User: A proline set within a helix stands out at this site on a limonene-1,2-epoxide hydrolase family protein from Croceicoccus. The binder is a nanobody, numbered sequentially along its chain.

Target: MTEPEAESIVRAFISAWNAKDRDAIGRAFHPDIRCTGANYPTAEGREAAITLCDPFLVADAIDWQILNCAVRGTTVFTERVDRFFYTGKPELVVEACGVFDLDESGLIRRWHDYFDTTDIRDTFGED

Starting nanobody: QVQLQESGGGLVQAGGSLRLSCAASGTSFSIIVTGWYRQAPGKERELVAGIAFFGRKNYADSVKGRFTISRDNAKNTVYLQMNSLKPEDTAVYYCAVLQATGEPPGGLTLYWGQGTQVTVSS

Structure prediction before any mutation:
Amino acid sequence: MTEPEAESIVRAFISAWNAKDRDAIGRAFHPDIRCTGANYPTAEGREAAITLCDPFLVADAIDWQILNCAVRGTTVFTERVDRFFYTGKPELVVEACGVFDLDESGLIRRWHDYFDTTDIRDTFGED
Amino acid sequence: QVQLQESGGGLVQAGGSLRLSCAASGTSFSIIVTGWYRQAPGKERELVAGIAFFGRKNYADSVKGRFTISRDNAKNTVYLQMNSLKPEDTAVYYCAVLQATGEPPGGLTLYWGQGTQVTVSS
């Protein structure tokens, strides 16, 4: 798999989030994916990873914007601003650096988003 | 191994209410993400209500304002309060939990309940 192909796969994955396409997101995962947000425990396996995503996928709209993207082999680094919109609640804005390790077939084997949890706590404070 | 015990389903008339419970048991665990899913015959399982790892509660559009998810950490129990029930809410309801277990905790493991039938008659 080439570096342009690796980048294209991750950009398509981000587009699937913007489309709230749960099936496309789940199909992008390797069966043994490791999915981690910040310093929270890692979800292991495709079903656990998509279950971790499900509460976010019910947002009224999602707008994940890639600011910069870099590729080394089959590892893709994204700098993003991820916006989630909710009727009657403030939007969630997450500034994240996401790392994606792809296997040779283009499935995501590892996804780790690095972001400041303090800012998120301020946005979500009380339910 | 974590075990999930669901209860609270049954038959109810439209406009009625039910409260589902999902009690988690095990030697060492912390509930990180939880959700209630439902599956009607011939349909795919869908998230109805969830609590994300930030503690934020989220609801499918079809149940907003009628259903409330909550949890009691002392009892390791997750609840779904279902009000103003409609015949279209008829489904098997499943509790799902992403939970860190063991010492030291490894990754999150997904556990499913066996499901509880909710039937709403018109």
């Amino acid at each position: 798999m080439t570096e342009p192909e690796a980048e294209s796969i991750v950009r398509a994955f981000i587009s699937a989030w913007n489309a709230k396409d749960r099936d496309a997101i789940g199909r992008a995962f390797h069966p043994d994916i490791r999915c981690t947000g910040a310093n929270y425990p890692t979800a292991e396996g495709r079903e656990a990873a998509i279950t971790l995503c499900d509460p976010f996928l019910v947002a009224d709209a999602i707008d994940w914007q890639i600011l910069n993207c870099a590729v080394r082999g089959t590892t893709v680094f994204t700098e993003r601003v991820d916006r989630f919109f909710y009727t009657g609640k403030p939007e969630l804005v997450v500034e994240a650096c996401g790392v994606f390790d792809l296997d040779e077939s283009g499935l995501i084997r590892r996804w780790h988003d690095y972001f400041d949890t303090t800012d998120i706590r301020d946005t979500f404070g009380e339910d | 191994q974590v075990q999930l015990q669901e209860s609270g389903g049954g038959l109810v008339q439209a406009g009625g209410s039910l409260r589902l419970s999902c009690a988690a048991s095990g030697t060492s665990f912390s509930i990180i993400v939880t959700g209630w899913y439902r599956q009607a015959p011939g349909k795919e399982r869908e998230l109805v209500a969830g609590i994300a790892f930030f503690g934020r509660k989220n609801y499918a559009d079809s149940v907003k304002g009628r259903f409330t998810i909550s949890r009691d950490n002392a009892k390791n129990t997750v609840y779904l309060q279902m009000n103003s029930l409609k015949p279209e809410d008829t489904a098997v309801y499943y509790c799902a939990v992403l939970q860190a277990t063991g010492e030291p905790p490894g990754g999150l493991t997904l556990y499913w309940g066996q499901g509880t039938q909710v039937t709403v008659s018109s």

How are swaps judged?

Reply: Each step is compared with the reference, the best design so far. All structures and binding effects here are computed, and none is measured.

User: What about K to L at position 57 in CDR2? The lysine forms a salt bridge with target D127 and a backbone hydrogen bond to K89.

Reply: The swap is predicted to be harmless, and the reference stays. Leucine still touches D127 but loses both polar links, so these seem to contribute little.

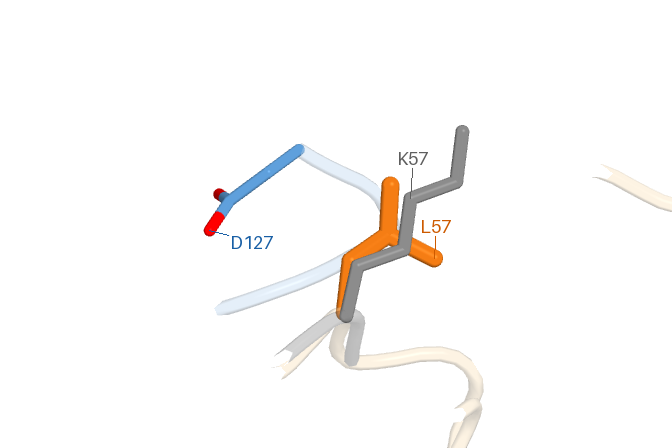
K to L at position 57 near target D127, with the old side chain gray, the new one orange and target residues blue. Dashes in these pictures mark polar contacts in a single prediction; the text counts only contacts that most of the models share.

User: And L to R at position 98 in CDR3, where leucine rests against target A48, T51 and L52?

Reply: That is predicted to impair binding severely, and no reliable pose emerges. A long, charged side chain probably fits poorly against this largely nonpolar helix face.

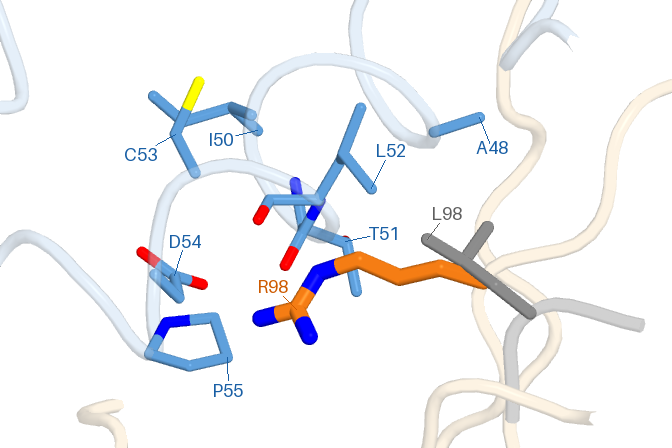
L to R at position 98, laid onto the earlier pose, near target A48, T51 and L52.

User: Take F to A at position 53, R to E at 56 and L to V at 98. The phenylalanine touches target Y40, L52 and F56, the arginine Y86 and F124, and the leucine that same helix.

Reply: The variant ranks far lower, with no dependable pose. Shrinking two hydrophobic side chains may leave gaps, but their effects cannot be separated from the charge reversal.

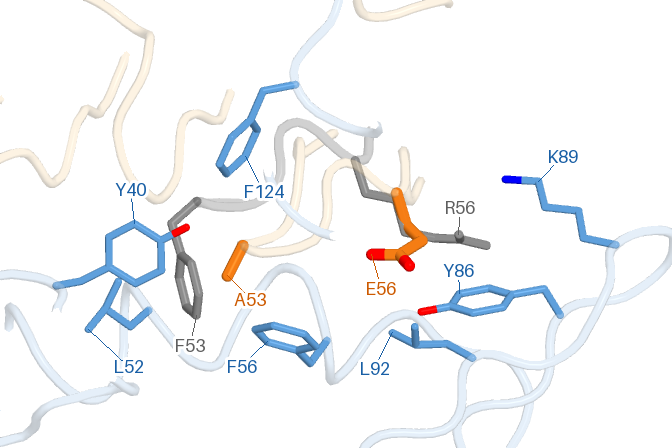
R to E at position 56 and F to A at 53, with target Y40, F56, Y86 and F124.

User: What about F to M at position 53, F to S at 54 and L to F at 110? Binder F53 sits as before, F54 meets target F56, F115 and I120, and L110 meets E47, A48 and T51.

Reply: Together they are computed to be strongly unfavorable, and the binder's placement is uncertain. Losing two rings from CDR2 could be responsible, as could crowding at 110.

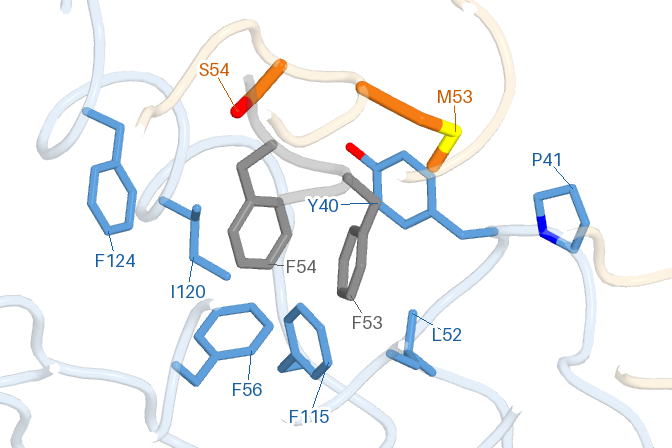
F to S at position 54 and F to M at 53, laid onto the earlier pose, with target Y40, F56, F115 and I120.

User: Suppose K becomes S at position 57, the lysine paired with target D127?

Reply: It ranks about level, so lysine stays. Serine keeps the backbone bond to target K89, and binder N58 gains a hydrogen bond to Y86. Again the salt bridge looks dispensable.

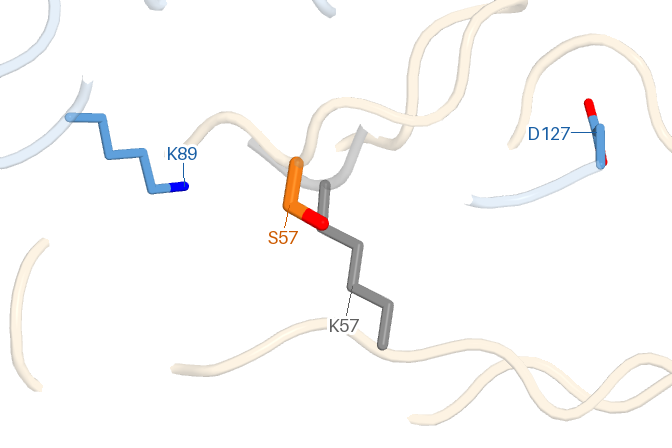
K to S at position 57, with target K89 and D127.

User: How does G to N at position 106 fare? This CDR3 glycine only grazes target P41.

Reply: It is predicted to improve binding and joins the reference. N106 makes a backbone-to-backbone hydrogen bond with target T42, while binder K57 loses its salt bridge. Asparagine is less flexible than glycine and may steady the loop against the target's strand.

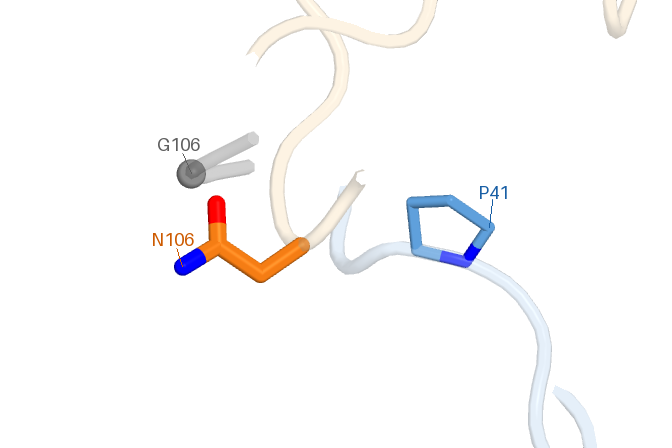
G to N at position 106, with target P41.

User: And A to W at position 52 in CDR2, where alanine touches target F56?

Reply: This ranks lower and is dropped. Tryptophan contacts target L52, P55, F56 and I120 and hydrogen-bonds to the L52 backbone. However, binder F53 loses target F56 and F115, so the large ring may displace its neighbor.

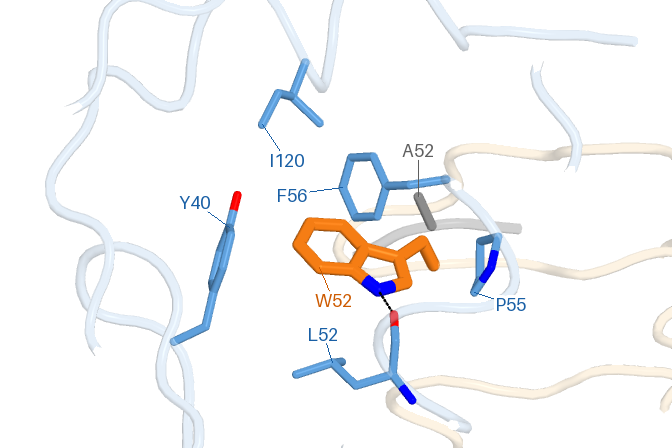
A to W at position 52, with target L52, P55, F56 and I120.

User: Consider G to Y at position 50, G to N at 55 and L to N at 98. Binder G50 has no lasting contact, G55 brushes target F124, G125 and D127, and L98 lies on the helix.

Reply: The set is predicted to be very harmful, leaving no trustworthy pose. A polar residue at 98 is a plausible cause, though either glycine swap could contribute.

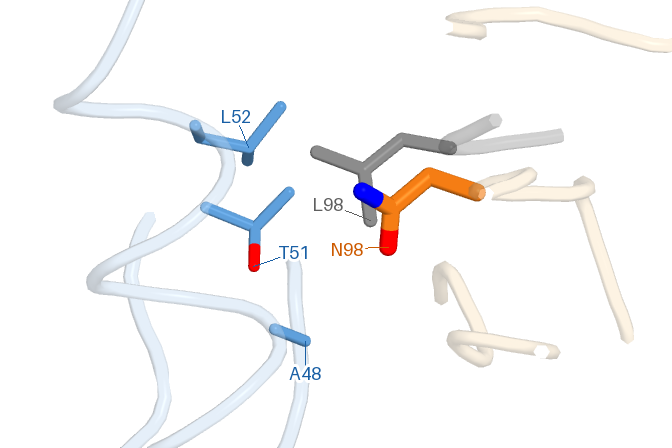
L to N at position 98, with target A48, T51 and L52.

User: What of G to T at position 107, a CDR3 glycine skimming target P41 and T42?

Reply: The swap is computed to be favorable and is carried forward. Threonine lies against target E44, and its branched side chain probably suits an extended backbone beside the strand.

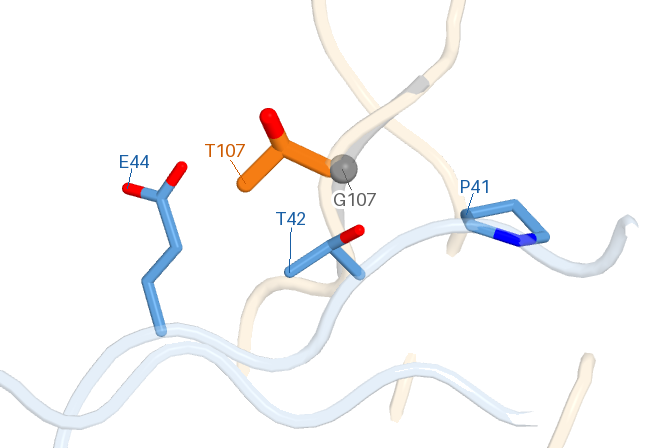
G to T at position 107, with target P41, T42 and E44.

User: Now take A to F at position 52, R to F at 56 and N to F at 58. The alanine touches target F56. The arginine meets Y86 and F124, near the like-charged K89. The asparagine touches P55 and V58 and hydrogen-bonds to the P55 backbone.

Reply: This ranks higher and becomes the reference. Binder F52 contacts target P55, F56 and F124. Binder F56 meets Y86, K89 and F124, bonding backbone to backbone with F124, and F58 covers D54, P55 and V58. Binder F53 gives up target L52 and F56. Burying nonpolar surface and removing charge repulsion may both help, but no swap can be credited alone.

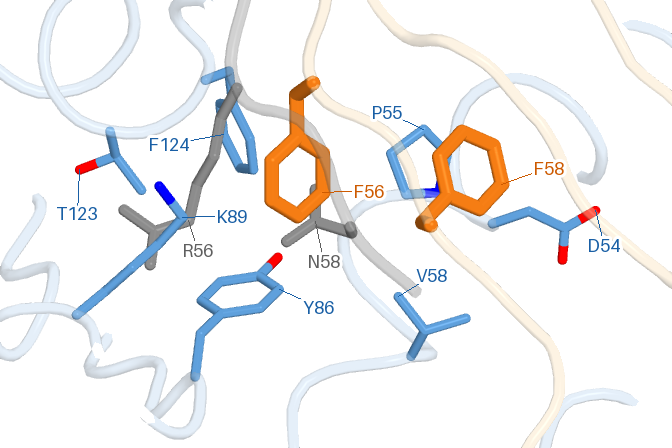
R to F at position 56 and N to F at 58, with target P55, V58, Y86, K89 and F124.

User: What about F to I at position 54, T to L at 107 and L to D at 108? Binder F54 now touches target R121, and T107 touches E44. L108 lies on P41, T42, A43 and L52, with a backbone bond to T42.

Reply: These are predicted to impair binding greatly. All three new residues make only glancing contact, and the backbone bond from 108 disappears. Aspartate on a nonpolar patch near target E44 is a likely culprit, though it is not isolated.

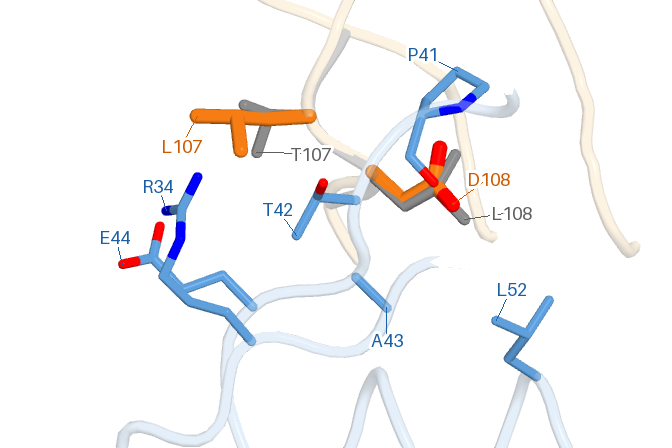
L to D at position 108 and T to L at 107, with target P41, T42, A43 and E44.

User: And F to I at position 52, F to Q at 56 and L to Y at 110? The two rings cover target P55, F56, Y86, K89 and F124 between them, and the leucine meets E47, A48 and T51.

Reply: The design ranks far lower and has no convincing pose. As in an earlier step, CDR2 loses rings while 110 gains one, so the causes remain entangled.

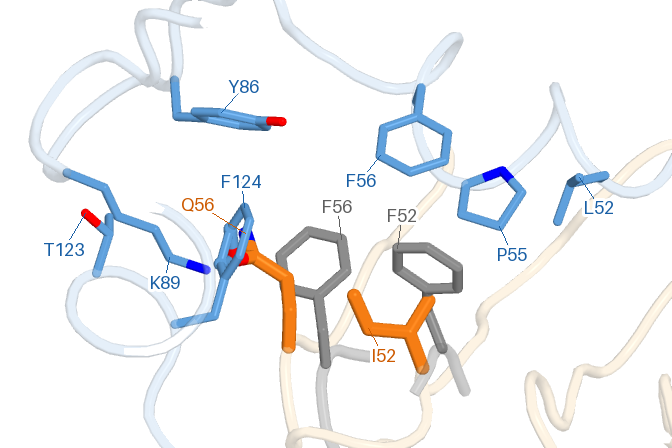
F to Q at position 56 and F to I at 52, with target P55, F56, Y86 and F124.

User: Take F to S at position 53, L to I at 98 and A to L at 100. Binder F53 touches target Y40, L98 the helix, and A100 P41.

Reply: The combination is computed to be unfavorable. Serine finds no stable contact, isoleucine loses target A48, and L100 still touches P41. Binder F52 also loses target F56 and F124, suggesting looser hydrophobic packing overall.

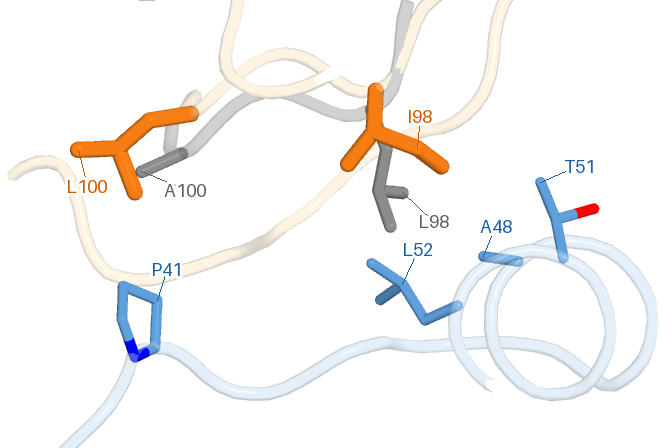
L to I at position 98 and A to L at 100, with target P41, A48, T51 and L52.

User: What about F to Y at position 53, L to G at 98 and L to Y at 108? The old residues meet target Y40, the helix, and P41 to A43 plus L52, respectively.

Reply: They are predicted to be harmful. Y53 merely brushes target R121, and G98 loses the helix. Y108 keeps the backbone bond to T42 and most of its packing, so the cost may lie mainly at 53 and 98.

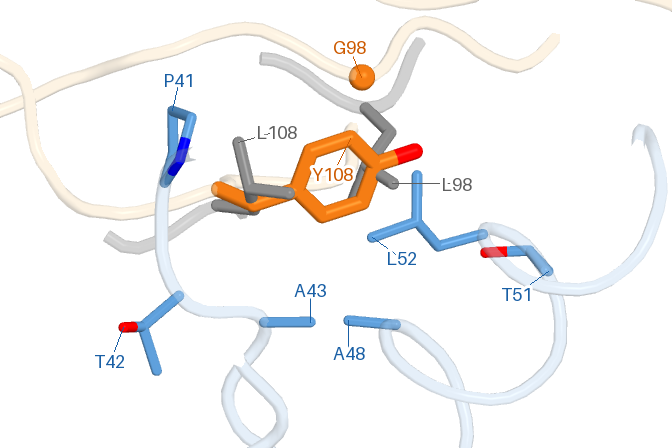
L to Y at position 108 and L to G at 98, with target P41, T42, T51 and L52.

User: Consider V to L at position 33 in CDR1, G to S at 55 and F to W at 56. The valine grazes target T51 and P55, the glycine grazes F124, and the phenylalanine meets Y86, K89 and F124.

Reply: The trio is predicted to be helpful and enters the reference. L33 settles on target P55, and S55 hydrogen-bonds to D127. W56 adds P55 to its partners, though it loses the backbone bond to F124. Fuller coverage of the proline may explain the gain, but the swaps' shares are unknown.

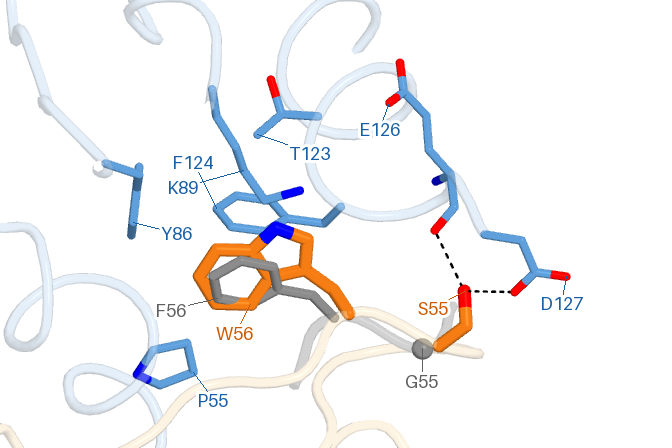
F to W at position 56 and G to S at 55, with target P55, Y86, F124 and D127.

User: And S to T at position 55, the serine bonded to target D127?

Reply: It is computed to be neutral, so serine stays. Threonine loses that bond and only skims target F124 and G125, while binder W56 trades P55 for T123. Neither lost contact appears essential.

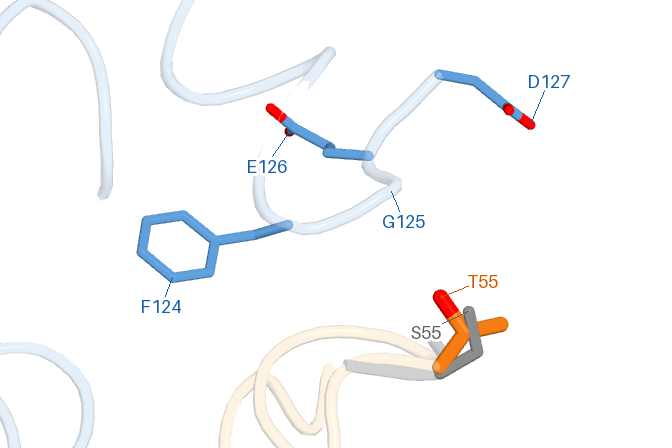
S to T at position 55, with target F124, G125 and D127.

User: What about T to I at position 107, which rests on target E44?

Reply: The ranking is essentially unchanged, and threonine remains. Isoleucine touches E44 too, suggesting that the branched shape matters more than the hydroxyl.

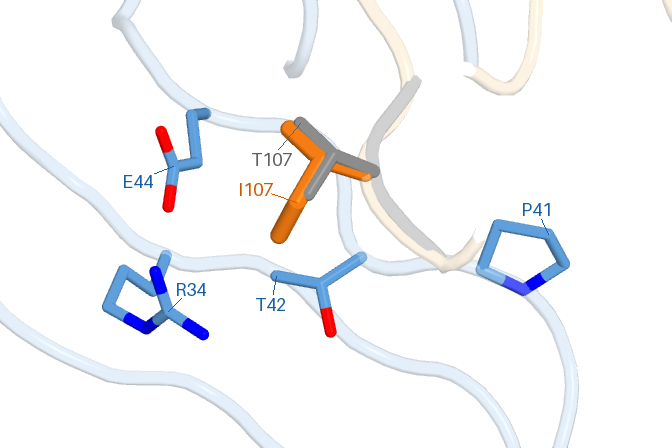
T to I at position 107, with target P41, T42 and E44.

User: And L to R at position 108, where leucine covers target P41, T42, A43 and L52?

Reply: It ranks far lower. Arginine keeps the backbone bond to T42 and adds a hydrogen bond to the P41 backbone, but loses A43 and L52, while binder L98 loses T51. The extra bond apparently cannot replace nonpolar packing.

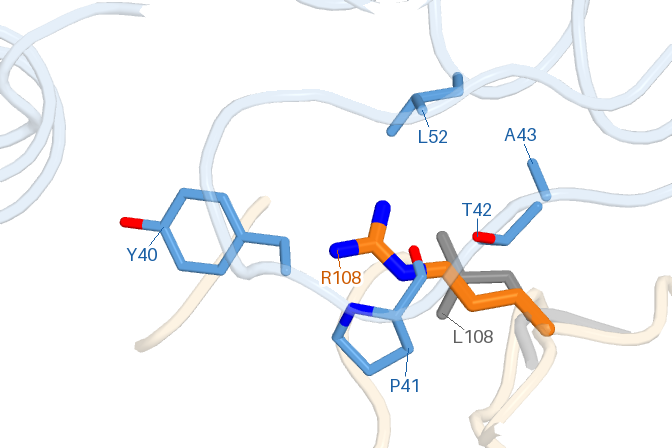
L to R at position 108, with target P41, T42, A43 and L52.

User: Which design is best overall?

Reply: The reference carrying L33, F52, S55, W56, F58, N106 and T107. It ranks far higher than the start, and its interface is predicted with confidence.

Final nanobody: QVQLQESGGGLVQAGGSLRLSCAASGTSFSIILTGWYRQAPGKERELVAGIFFFSWKFYADSVKGRFTISRDNAKNTVYLQMNSLKPEDTAVYYCAVLQATGEPPNTLTLYWGQGTQVTVSS

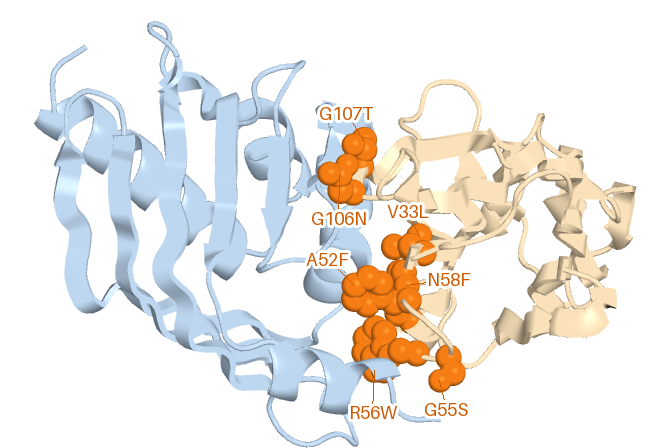
The final complex, with the target pale blue, the binder pale orange and side chains that differ from the start as orange spheres.

User: What does this target want from a binder?

Reply: The predictions favor nonpolar cover around target P55, F56, Y86 and F124, supplied as a group by binder L33, F52, W56 and F58, with F53 against Y40. They favor leucines at binder 98, 108 and 110 along the target's helix and strand, backbone bonds from 106 and 108 to T42, and a branched residue such as threonine or isoleucine at 107. The framework retains Y37 bonded to target D54 and K64 paired with D60, though neither is tested.

The polar links from binder 55 and 57 to target D127 appear optional. The predictions argue most clearly against arginine at 98 or 108 and against tryptophan at 52. From combined swaps alone, they also discourage removing CDR2 rings, shrinking 98, placing aspartate at 108 or putting a ring at 110.